# Reshaping a nanobody against a DUF6314 protein

The surface covered by this nanobody consisted mostly of β-strands, with an exposed hydrophobic patch, a cluster of aromatic side chains, a strand available for backbone pairing and several basic residues. It belonged to the target, a DUF6314 domain-containing protein from Alphaproteobacteria. All structures and binding effects here were computed and would need experiments to confirm them.

Target sequence: MRLAEFEGRWRIDREIDDHLTGQKGRFEGAALFAPVADGLLYSENGVLSLGGQEMRAERRYLWRESGQGAQLLFADGRPFHFVDLTIPQPEASHDCPPDWYEVAYDFTAWPNWHATWHVTGPRKDYTMVSAFSRAGPLPK

Starting nanobody: QLQLVESGGGLVQAGGSLRLSCTASGSTGDLGWFRQGPGKEREFVAVILPIGGFKYYVDSVKGRFTISRDNAKNTLYLQMNSLKSEDTAVYYCAALPGLLLVPDYWGKGTRVTVSS

Structure prediction before any mutation:
């Protein structure tokens, strides 16, 4: 895969399973990969449903072009993880003490793809599965 | 152990702005703001995760409040714009174990009063 193939608008359907509490959550939203000088600026927003409450949610990353993949950076420029886009199911990790983050991507059904996060720490143990599909044309 | 100290509360007119701060004494995970209005239960306002800049807001403040964090100062902020009388509350800084909004640690709170 090439980073440029991610450009554009996506629908996100994300499921969250908190293994410490047994609670489940769901996020429904949209994402945009917008061109910037050295990659794509990823932004998402939507509604998290958790414990009978709905919350507005947002996040941003930079997906910087880097060799055969993308270096993800947080919004403040700190390194996050690298995605090898030559592998159909790349995996990565990120040490964010006291927590540990693991991610597995699956591009084998492109343009549908998903990312599975497992986050562990002294007070955390949860899984997030984000499913991405192409969004249709947006109304003006 | 972990201490959270809020500041920046006060009296402000409707439509005005106020910035709350929360300083943490040690390493923290996810940080957030909760509030308790007169005669009401404590409610979620906003949370920011250290990873990825995930920010979540209660619907009633979306577009008016902005949560942010300065890692160098170990300080959490809540910028509150276009304040309304229903925003009157004691605002609490909290440390959370994750996305599930069940805080482990609380600050003592800072009072915000929005006058008409």
């Amino acid at each position: 895969m090439r980073l440029a193939e991610f450009e554009g608008r996506w629908r996100i359907d994300r499921e969250i399973d908190d293994h410490l509490t047994g609670q489940k959550g769901r996020f429904e939203g949209a994402a945009l990969f917008a061109p910037v000088a050295d990659g794509l600026l990823y932004s998402e927003n939507g509604v998290l449903s958790l414990g009978g409450q709905e919350m507005r949610a947002e996040r941003r990353y930079l997906w910087r072009e880097s060799g055969q993949g993308a270096q993800l950076l947080f919004a403040d420029g700190r390194p996050f993880h690298f995605v090898d886009l030559t592998i159909p199911q790349p995996e990565a990790s990120h040490d964010c003490p006291p927590d540990w983050y693991e991610v597995a991507y699956d591009f084998t059904a492109w343009p549908n793809w998903h990312a599975t996060w497992h986050v562990t720490g002294p007070r955390k143990d949860y899984t997030m599965v984000s499913a991405f599909s192409r969004a249709g044309p947006l109304p003006k | 152990q972990l201490q959270l100290v809020e500041s920046g509360g006060g009296l402000v007119q409707a439509g005005g702005s106020l910035r709350l701060s929360c300083t943490a004494s040690g390493s923290t995970g996810d940080l957030g703001w909760f509030r308790q209005g007169p005669g009401k239960e404590r409610e979620f306002v906003a949370v920011i995760l250290p990873i990825g800049g995930f920010k979540y807001y209660v619907d009633s403040v979306k577009g008016r409040f902005t949560i942010s964090r300065d890692n160098a100062k170990n300080t959490l902020y809540l910028q509150m714009n276009s304040l309304k009388s229903e925003d009157t509350a004691v605002y609490y800084c909290a440390a959370l174990p994750g996305l599930l909004l069940v805080p482990d640690y609380w600050g003592k709170g800072t009072r915000v009063t929005v006058s008409s």

Residues are numbered sequentially along each chain, not by an antibody scheme. Every substitution was made in the binder, and each round was built on, and compared with, the best design so far.

## The hydrophobic patch and the aromatic cluster

Round 1 introduced Leu99Phe + Leu101Thr + Val102Arg. Leu99 had touched target Ile16 and Leu101 target Met55, while Val102 had no lasting contact. Predicted binding rose sharply, and all three were kept. Phe99 lay against target Leu50, Tyr126 and Met128, whereas Thr101 and Arg102 found no steady partners. The ring probably covered the hydrophobic patch better, though its contribution was not isolated.

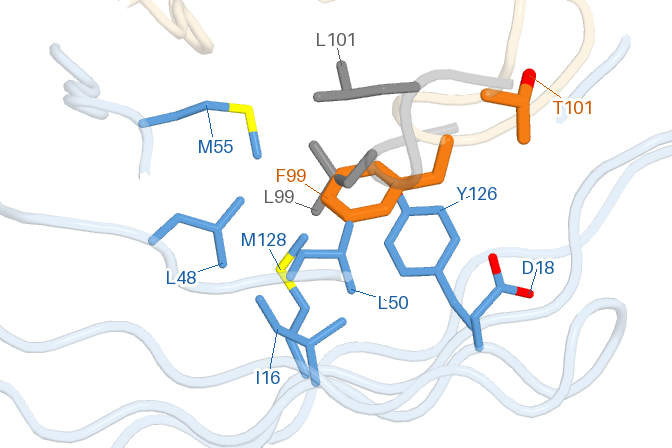
Leu99Phe and Leu101Thr near target Ile16, Leu50, Met55, Tyr126 and Met128, with old side chains gray, new ones orange and target residues blue. Each close-up shows one of several predicted models, with close polar atoms joined by dashes; the discussion ignores those that don't recur across predictions.

Round 2 tried Ile51Val, where isoleucine had rested on target Phe74, Phe80, Cys96 and Tyr101. Calculations indicated that this favored complex formation, and it was carried forward. Valine exchanged target Phe74 for His94, and binder Phe54 gained target Arg14 and Met128. A smaller side chain may have let the loop settle more comfortably.

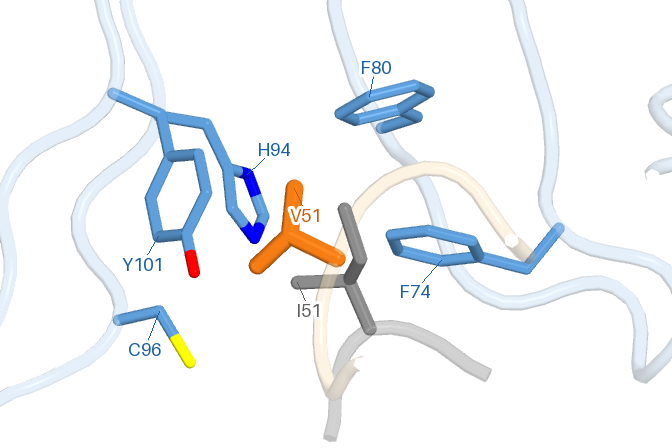
Ile51Val among target Phe74, Phe80, His94, Cys96 and Tyr101.

## The paired strand and its surroundings

Round 3 tested Lys55His. Lysine had leaned on target Glu58, and their backbones shared a hydrogen bond. The change hurt predicted binding badly. No reliable pose emerged, so contacts could not explain the loss, although the ring may have disturbed the backbone pairing.

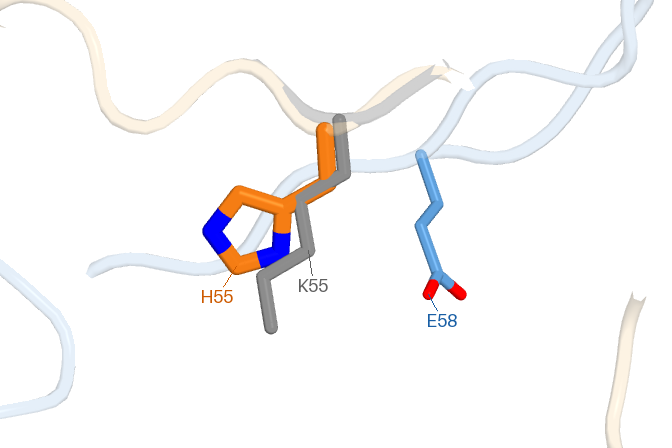
Lys55His beside target Glu58.

Round 4 combined Val51Trp + Phe99Met. Val51 had touched target Phe80, His94, Cys96 and Tyr101, and Phe99 had covered target Ile16, Leu50, Tyr126 and Met128. The modelled interaction lost much of its strength. Trp51 kept target Cys96 but otherwise shifted to Phe74 and Arg78, while Met99 missed target Leu50. Excess bulk at one site or poorer coverage at the other could have been responsible.

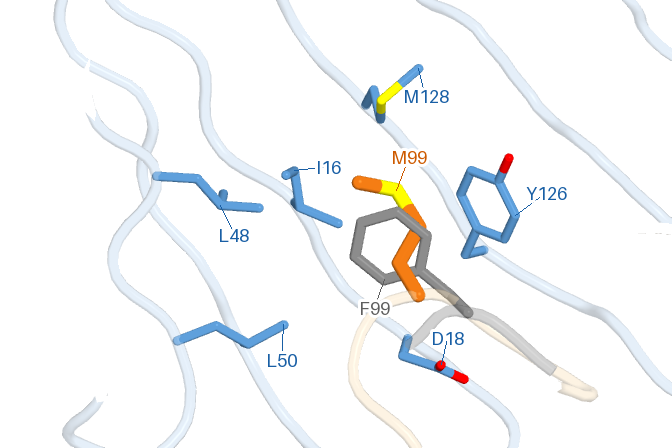
Phe99Met near target Ile16, Leu50, Tyr126 and Met128.

Round 5 made Val51Ile + Phe54Arg + Pro97Ser. Val51 had sat in the aromatic cluster, Phe54 against target Arg14, Arg59 and Met128, and Pro97 against target Arg123. Computed binding fell steeply. Arg54 hydrogen-bonded to target Tyr61 but brought its positive charge close to target Arg59. That repulsion plausibly added to the cost of restoring isoleucine.

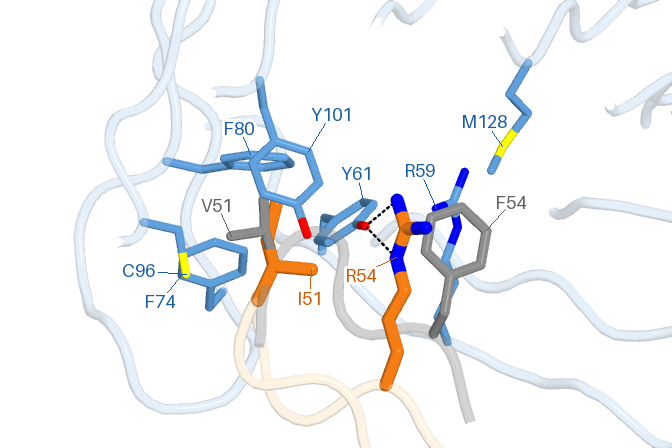
Val51Ile and Phe54Arg near target Arg59, Tyr61, Phe74 and Phe80.

## The long binding loop and the neighboring strand

Round 6 introduced Leu100Asp, replacing a leucine that lay on target Leu50 and Met55. Calculations indicated that this strongly disfavored complex formation. The binder could not be placed with confidence. A likely reason was the cost of stripping water from a carboxylate beside nonpolar side chains.

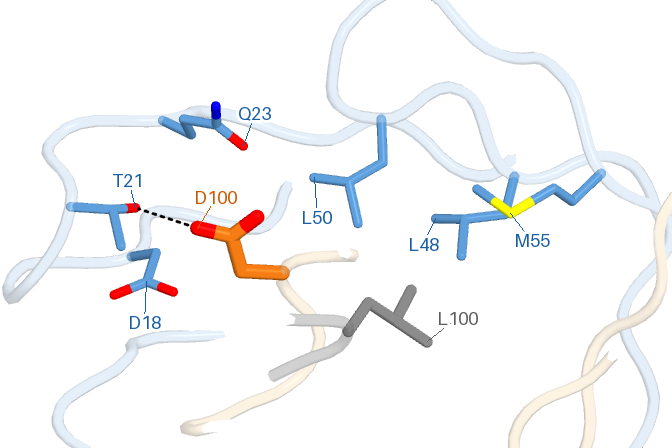
Leu100Asp near target Asp18, Leu48, Leu50 and Met55.

Round 7 paired Pro97Ser + Phe99Tyr, at positions that had touched target Arg123 and the hydrophobic patch, respectively. The pair hurt predicted binding. The loop gained hydrogen bonds to target Asp18 and Arg123, but Tyr99 lacked the contacts with target Leu50 and Met128, and binder Leu100 left target Leu50 and Met55. The polar gains apparently did not repay the lost packing.

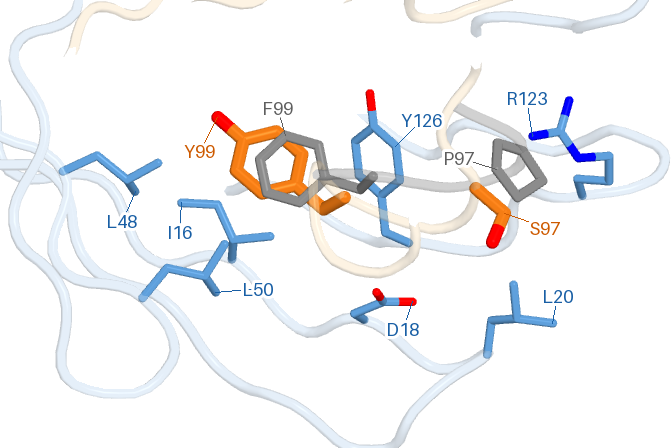
Pro97Ser and Phe99Tyr near target Ile16, Asp18, Arg123 and Tyr126.

Round 8 brought Lys55Ser + Tyr56Trp + Gly98Trp. Lys55 had paired with target Glu58, Tyr56 had rested on target Leu48 and Ala57, and Gly98 had grazed target Arg123 and Lys124. The modelled interaction weakened greatly, with no dependable pose. The tryptophans may have crowded the interface, but no single substitution could be blamed.

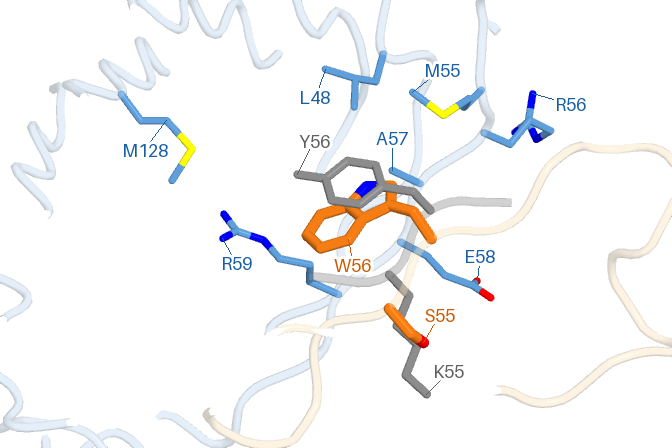
Lys55Ser and Tyr56Trp near target Leu48, Ala57 and Glu58.

Round 9 tried Leu100Phe at the contact with target Leu50 and Met55. Predicted binding dropped far below that of the best design so far. The ring kept both partners and added target Leu48, but binder Phe99 lost target Met128 and binder Pro50 lost target Cys96. The larger side chain seemed to gain its own contact at the expense of others.

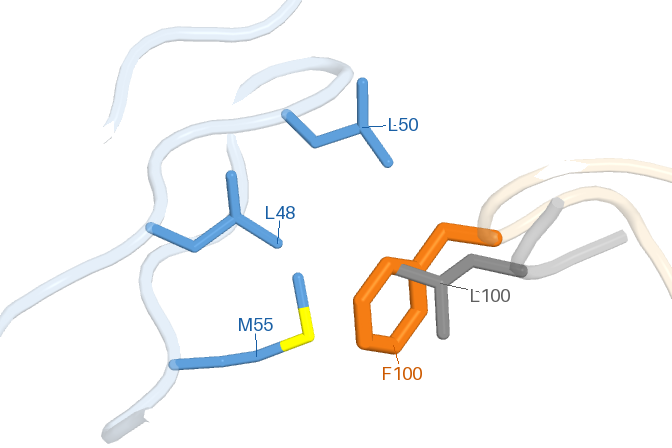
Leu100Phe against target Leu48, Leu50 and Met55.

## The aromatic cluster and the target's loops

Round 10 combined Thr28Gly + Val51Asn. Thr28 had no regular partner, while Val51 had touched target Phe80, His94, Cys96 and Tyr101. Calculations indicated that the pair favored complex formation, and both were kept. Asn51 met target Phe74 and made a backbone-involving hydrogen bond with target Arg78, while binder Phe54 gained target Tyr61. The new bond may have anchored the loop, although an effect of Gly28 could not be excluded.

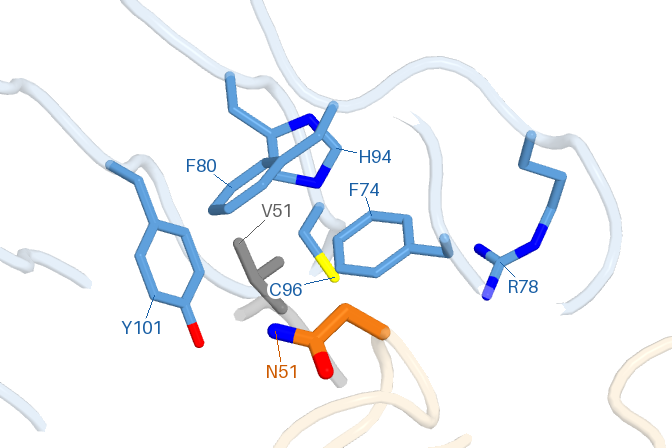
Val51Asn near target Phe74, Arg78, Phe80 and Tyr101.

Round 11 tested Asn51Ile + Phe54Tyr + Pro97Ser + Phe99Tyr. Asn51 had engaged target Phe74 and Arg78, and Phe54 target Arg59, Tyr61, Phe80 and Tyr101. Pro97 had touched target Arg123, and Phe99 the hydrophobic patch. The combination severely hurt predicted binding. Tyr54 hydrogen-bonded to target Arg59, but the bond to target Arg78 vanished, and binder positions 99 and 100 both lost target Leu50. As in round 7, uncovering that leucine may have been costly.

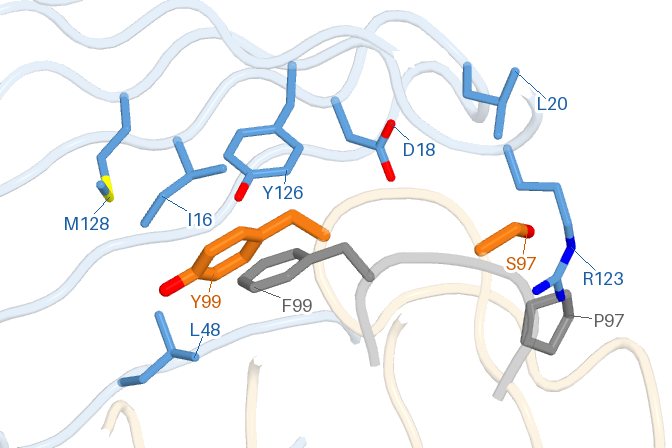
Pro97Ser and Phe99Tyr near target Asp18, Leu48, Arg123 and Met128.

Round 12 introduced Pro50Asn + Gly52Ala + Gly98Tyr. The old residues had only brushed the target: Pro50 at Cys96 and Pro97, Gly52 at Arg78, and Gly98 at Arg123 and Lys124. The computed interaction became far weaker. Tyr98 hydrogen-bonded to target Asp18 and pressed on target Lys124, while Asn50 and Ala52 made only light contact. Binder Phe99 lost target Leu50, perhaps because added bulk displaced its loop.

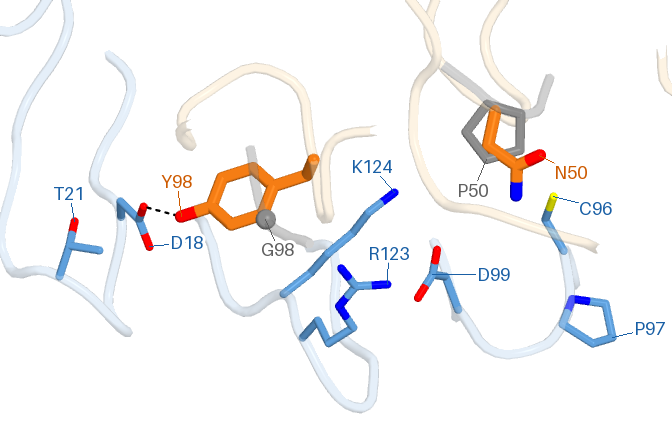
Pro50Asn and Gly98Tyr near target Asp18, Cys96, Pro97 and Lys124.

Round 13 made Pro50Trp + Pro103Val. Pro50 had skimmed target Cys96 and Pro97, and Pro103 had no persistent contact. Predicted binding went down sharply, and no trustworthy pose remained to explain it. Prolines restrict the backbone, so these may have shaped the loops while touching little.

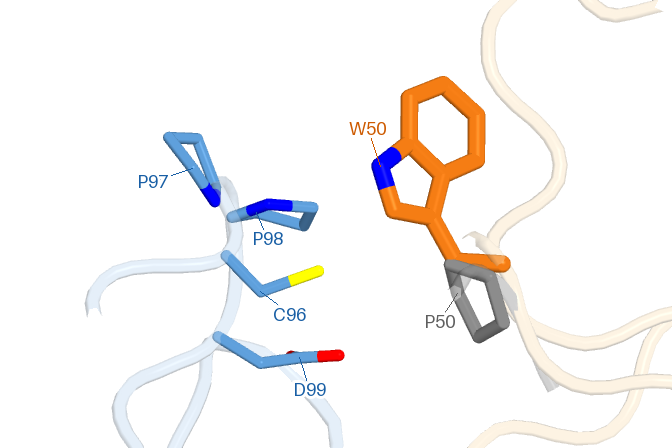
Pro50Trp beside target Cys96, Pro97, Pro98 and Asp99.

## Around target Arg59 and Arg123

Round 14 combined Gly29Tyr + Leu49Glu + Phe54Ser + Lys55Thr. Gly29 had lightly touched target Pro98, and Leu49 had grazed target Tyr101, Lys124 and Tyr126. Phe54 had lain against target Arg59 and nearby aromatics, and Lys55 had paired with target Glu58. Calculations indicated that the set favored complex formation, and all four were carried forward. Ser54 hydrogen-bonded to target Arg59 and Thr55 preserved the backbone pairing, while Tyr29 and Glu49 touched little. Binder Asp30 also no longer sat close to the like charge of target Asp99. That relief, the new bond or threonine's preference for strands could each have helped.

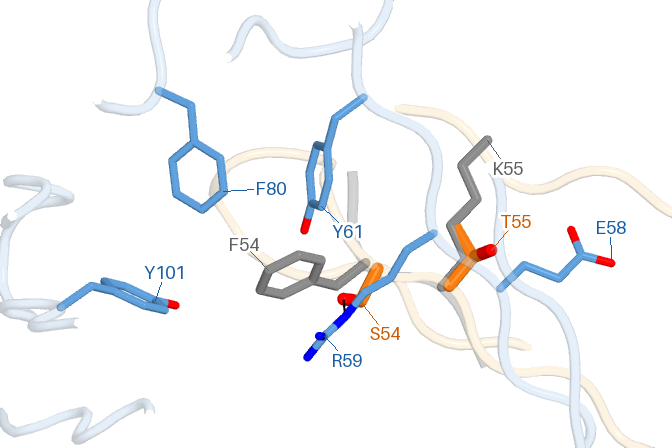
Phe54Ser and Lys55Thr near target Glu58, Arg59 and Tyr61.

Round 15 tried Gly53Asp + Gly98Leu + Leu100Asn + Asp104Thr. Both glycines had made only glancing contacts, Leu100 had covered target Leu50 and Met55, and Asp104 had formed a salt bridge with target Arg123. The changes greatly hurt predicted binding. Asp53 hydrogen-bonded to target Tyr61 and Asn100 to the backbone of target Leu50, but the Arg123 bridge disappeared and binder Phe99 lost target Tyr126. Those losses, with a polar group on the hydrophobic patch, probably outweighed the gains.

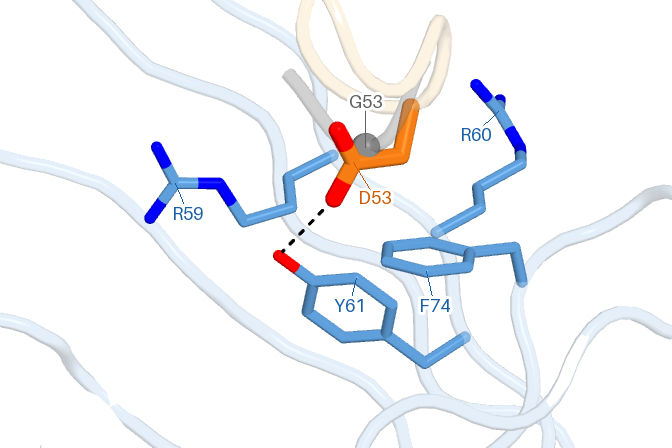
Gly53Asp near target Arg59, Arg60, Tyr61 and Phe74.

Round 16 paired Ser54Ala + Pro97Ser. Ser54 had hydrogen-bonded to target Arg59, and Pro97 had rested on target Arg123. The modelled interaction kept about the same strength, and the pair was not adopted. Both new residues packed against those same partners, while binder Glu49 gained a salt bridge, and Tyr56 a hydrogen bond, to target Arg59. These may have compensated for the missing hydroxyl at position 54.

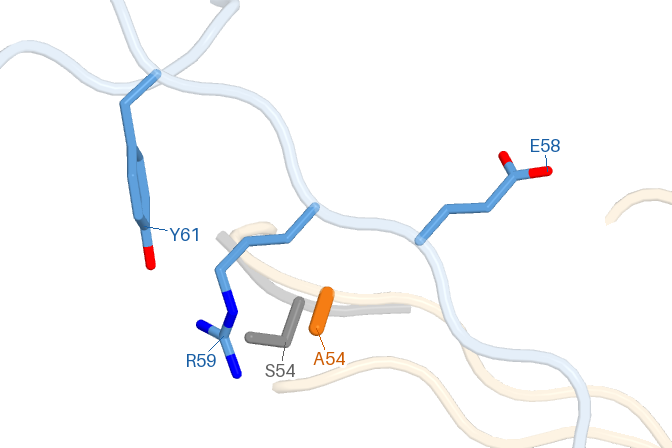
Ser54Ala near target Glu58, Arg59 and Tyr61.

## The whole interface

The best design overall came from round 14 and was predicted to bind far better than the starting nanobody. It carried Thr28Gly + Gly29Tyr + Leu49Glu + Ile51Asn + Phe54Ser + Lys55Thr + Leu99Phe + Leu101Thr + Val102Arg.

Final nanobody: QLQLVESGGGLVQAGGSLRLSCTASGSGYDLGWFRQGPGKEREFVAVIEPNGGSTYYVDSVKGRFTISRDNAKNTLYLQMNSLKSEDTAVYYCAALPGFLTRPDYWGKGTRVTVSS

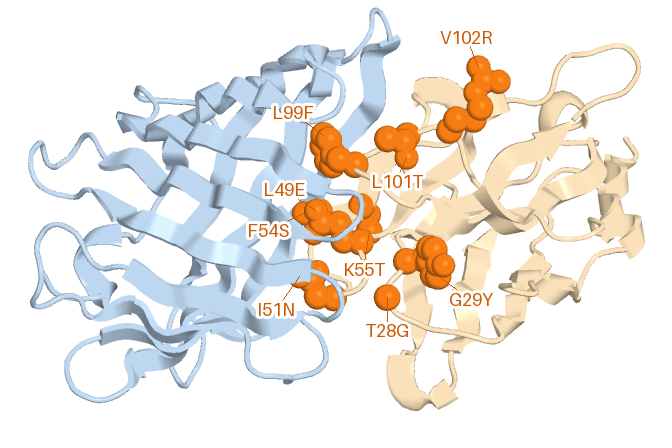
The final complex, with the target pale blue, the binder pale orange and side chains that differ from the start as orange spheres.

The predictions favored phenylalanine at binder position 99 and leucine at 100, together covering target Ile16, Leu50, Met55, Tyr126 and Met128. They also favored an intact backbone pairing of binder Thr55 and Tyr57 with target Glu58 and Arg56, with binder Tyr56 lying on target Leu48 and Ala57. Modest side chains suited position 51, first valine and then asparagine, and the best design held a small, neutral residue at 54. Salt bridges from binder Asp30 to target Lys124 and from binder Asp104 to target Arg123 completed the main contacts.

The predictions argued most directly against histidine at binder position 55 and aspartate or phenylalanine at 100. Combined substitutions also cautioned against arginine at 54, tryptophan at 51, tyrosine or methionine at 99, bulk at 98 and replacing Pro50. Designs that gained hydrogen bonds while giving up packing at 99 or 100 consistently fared worse in the calculations.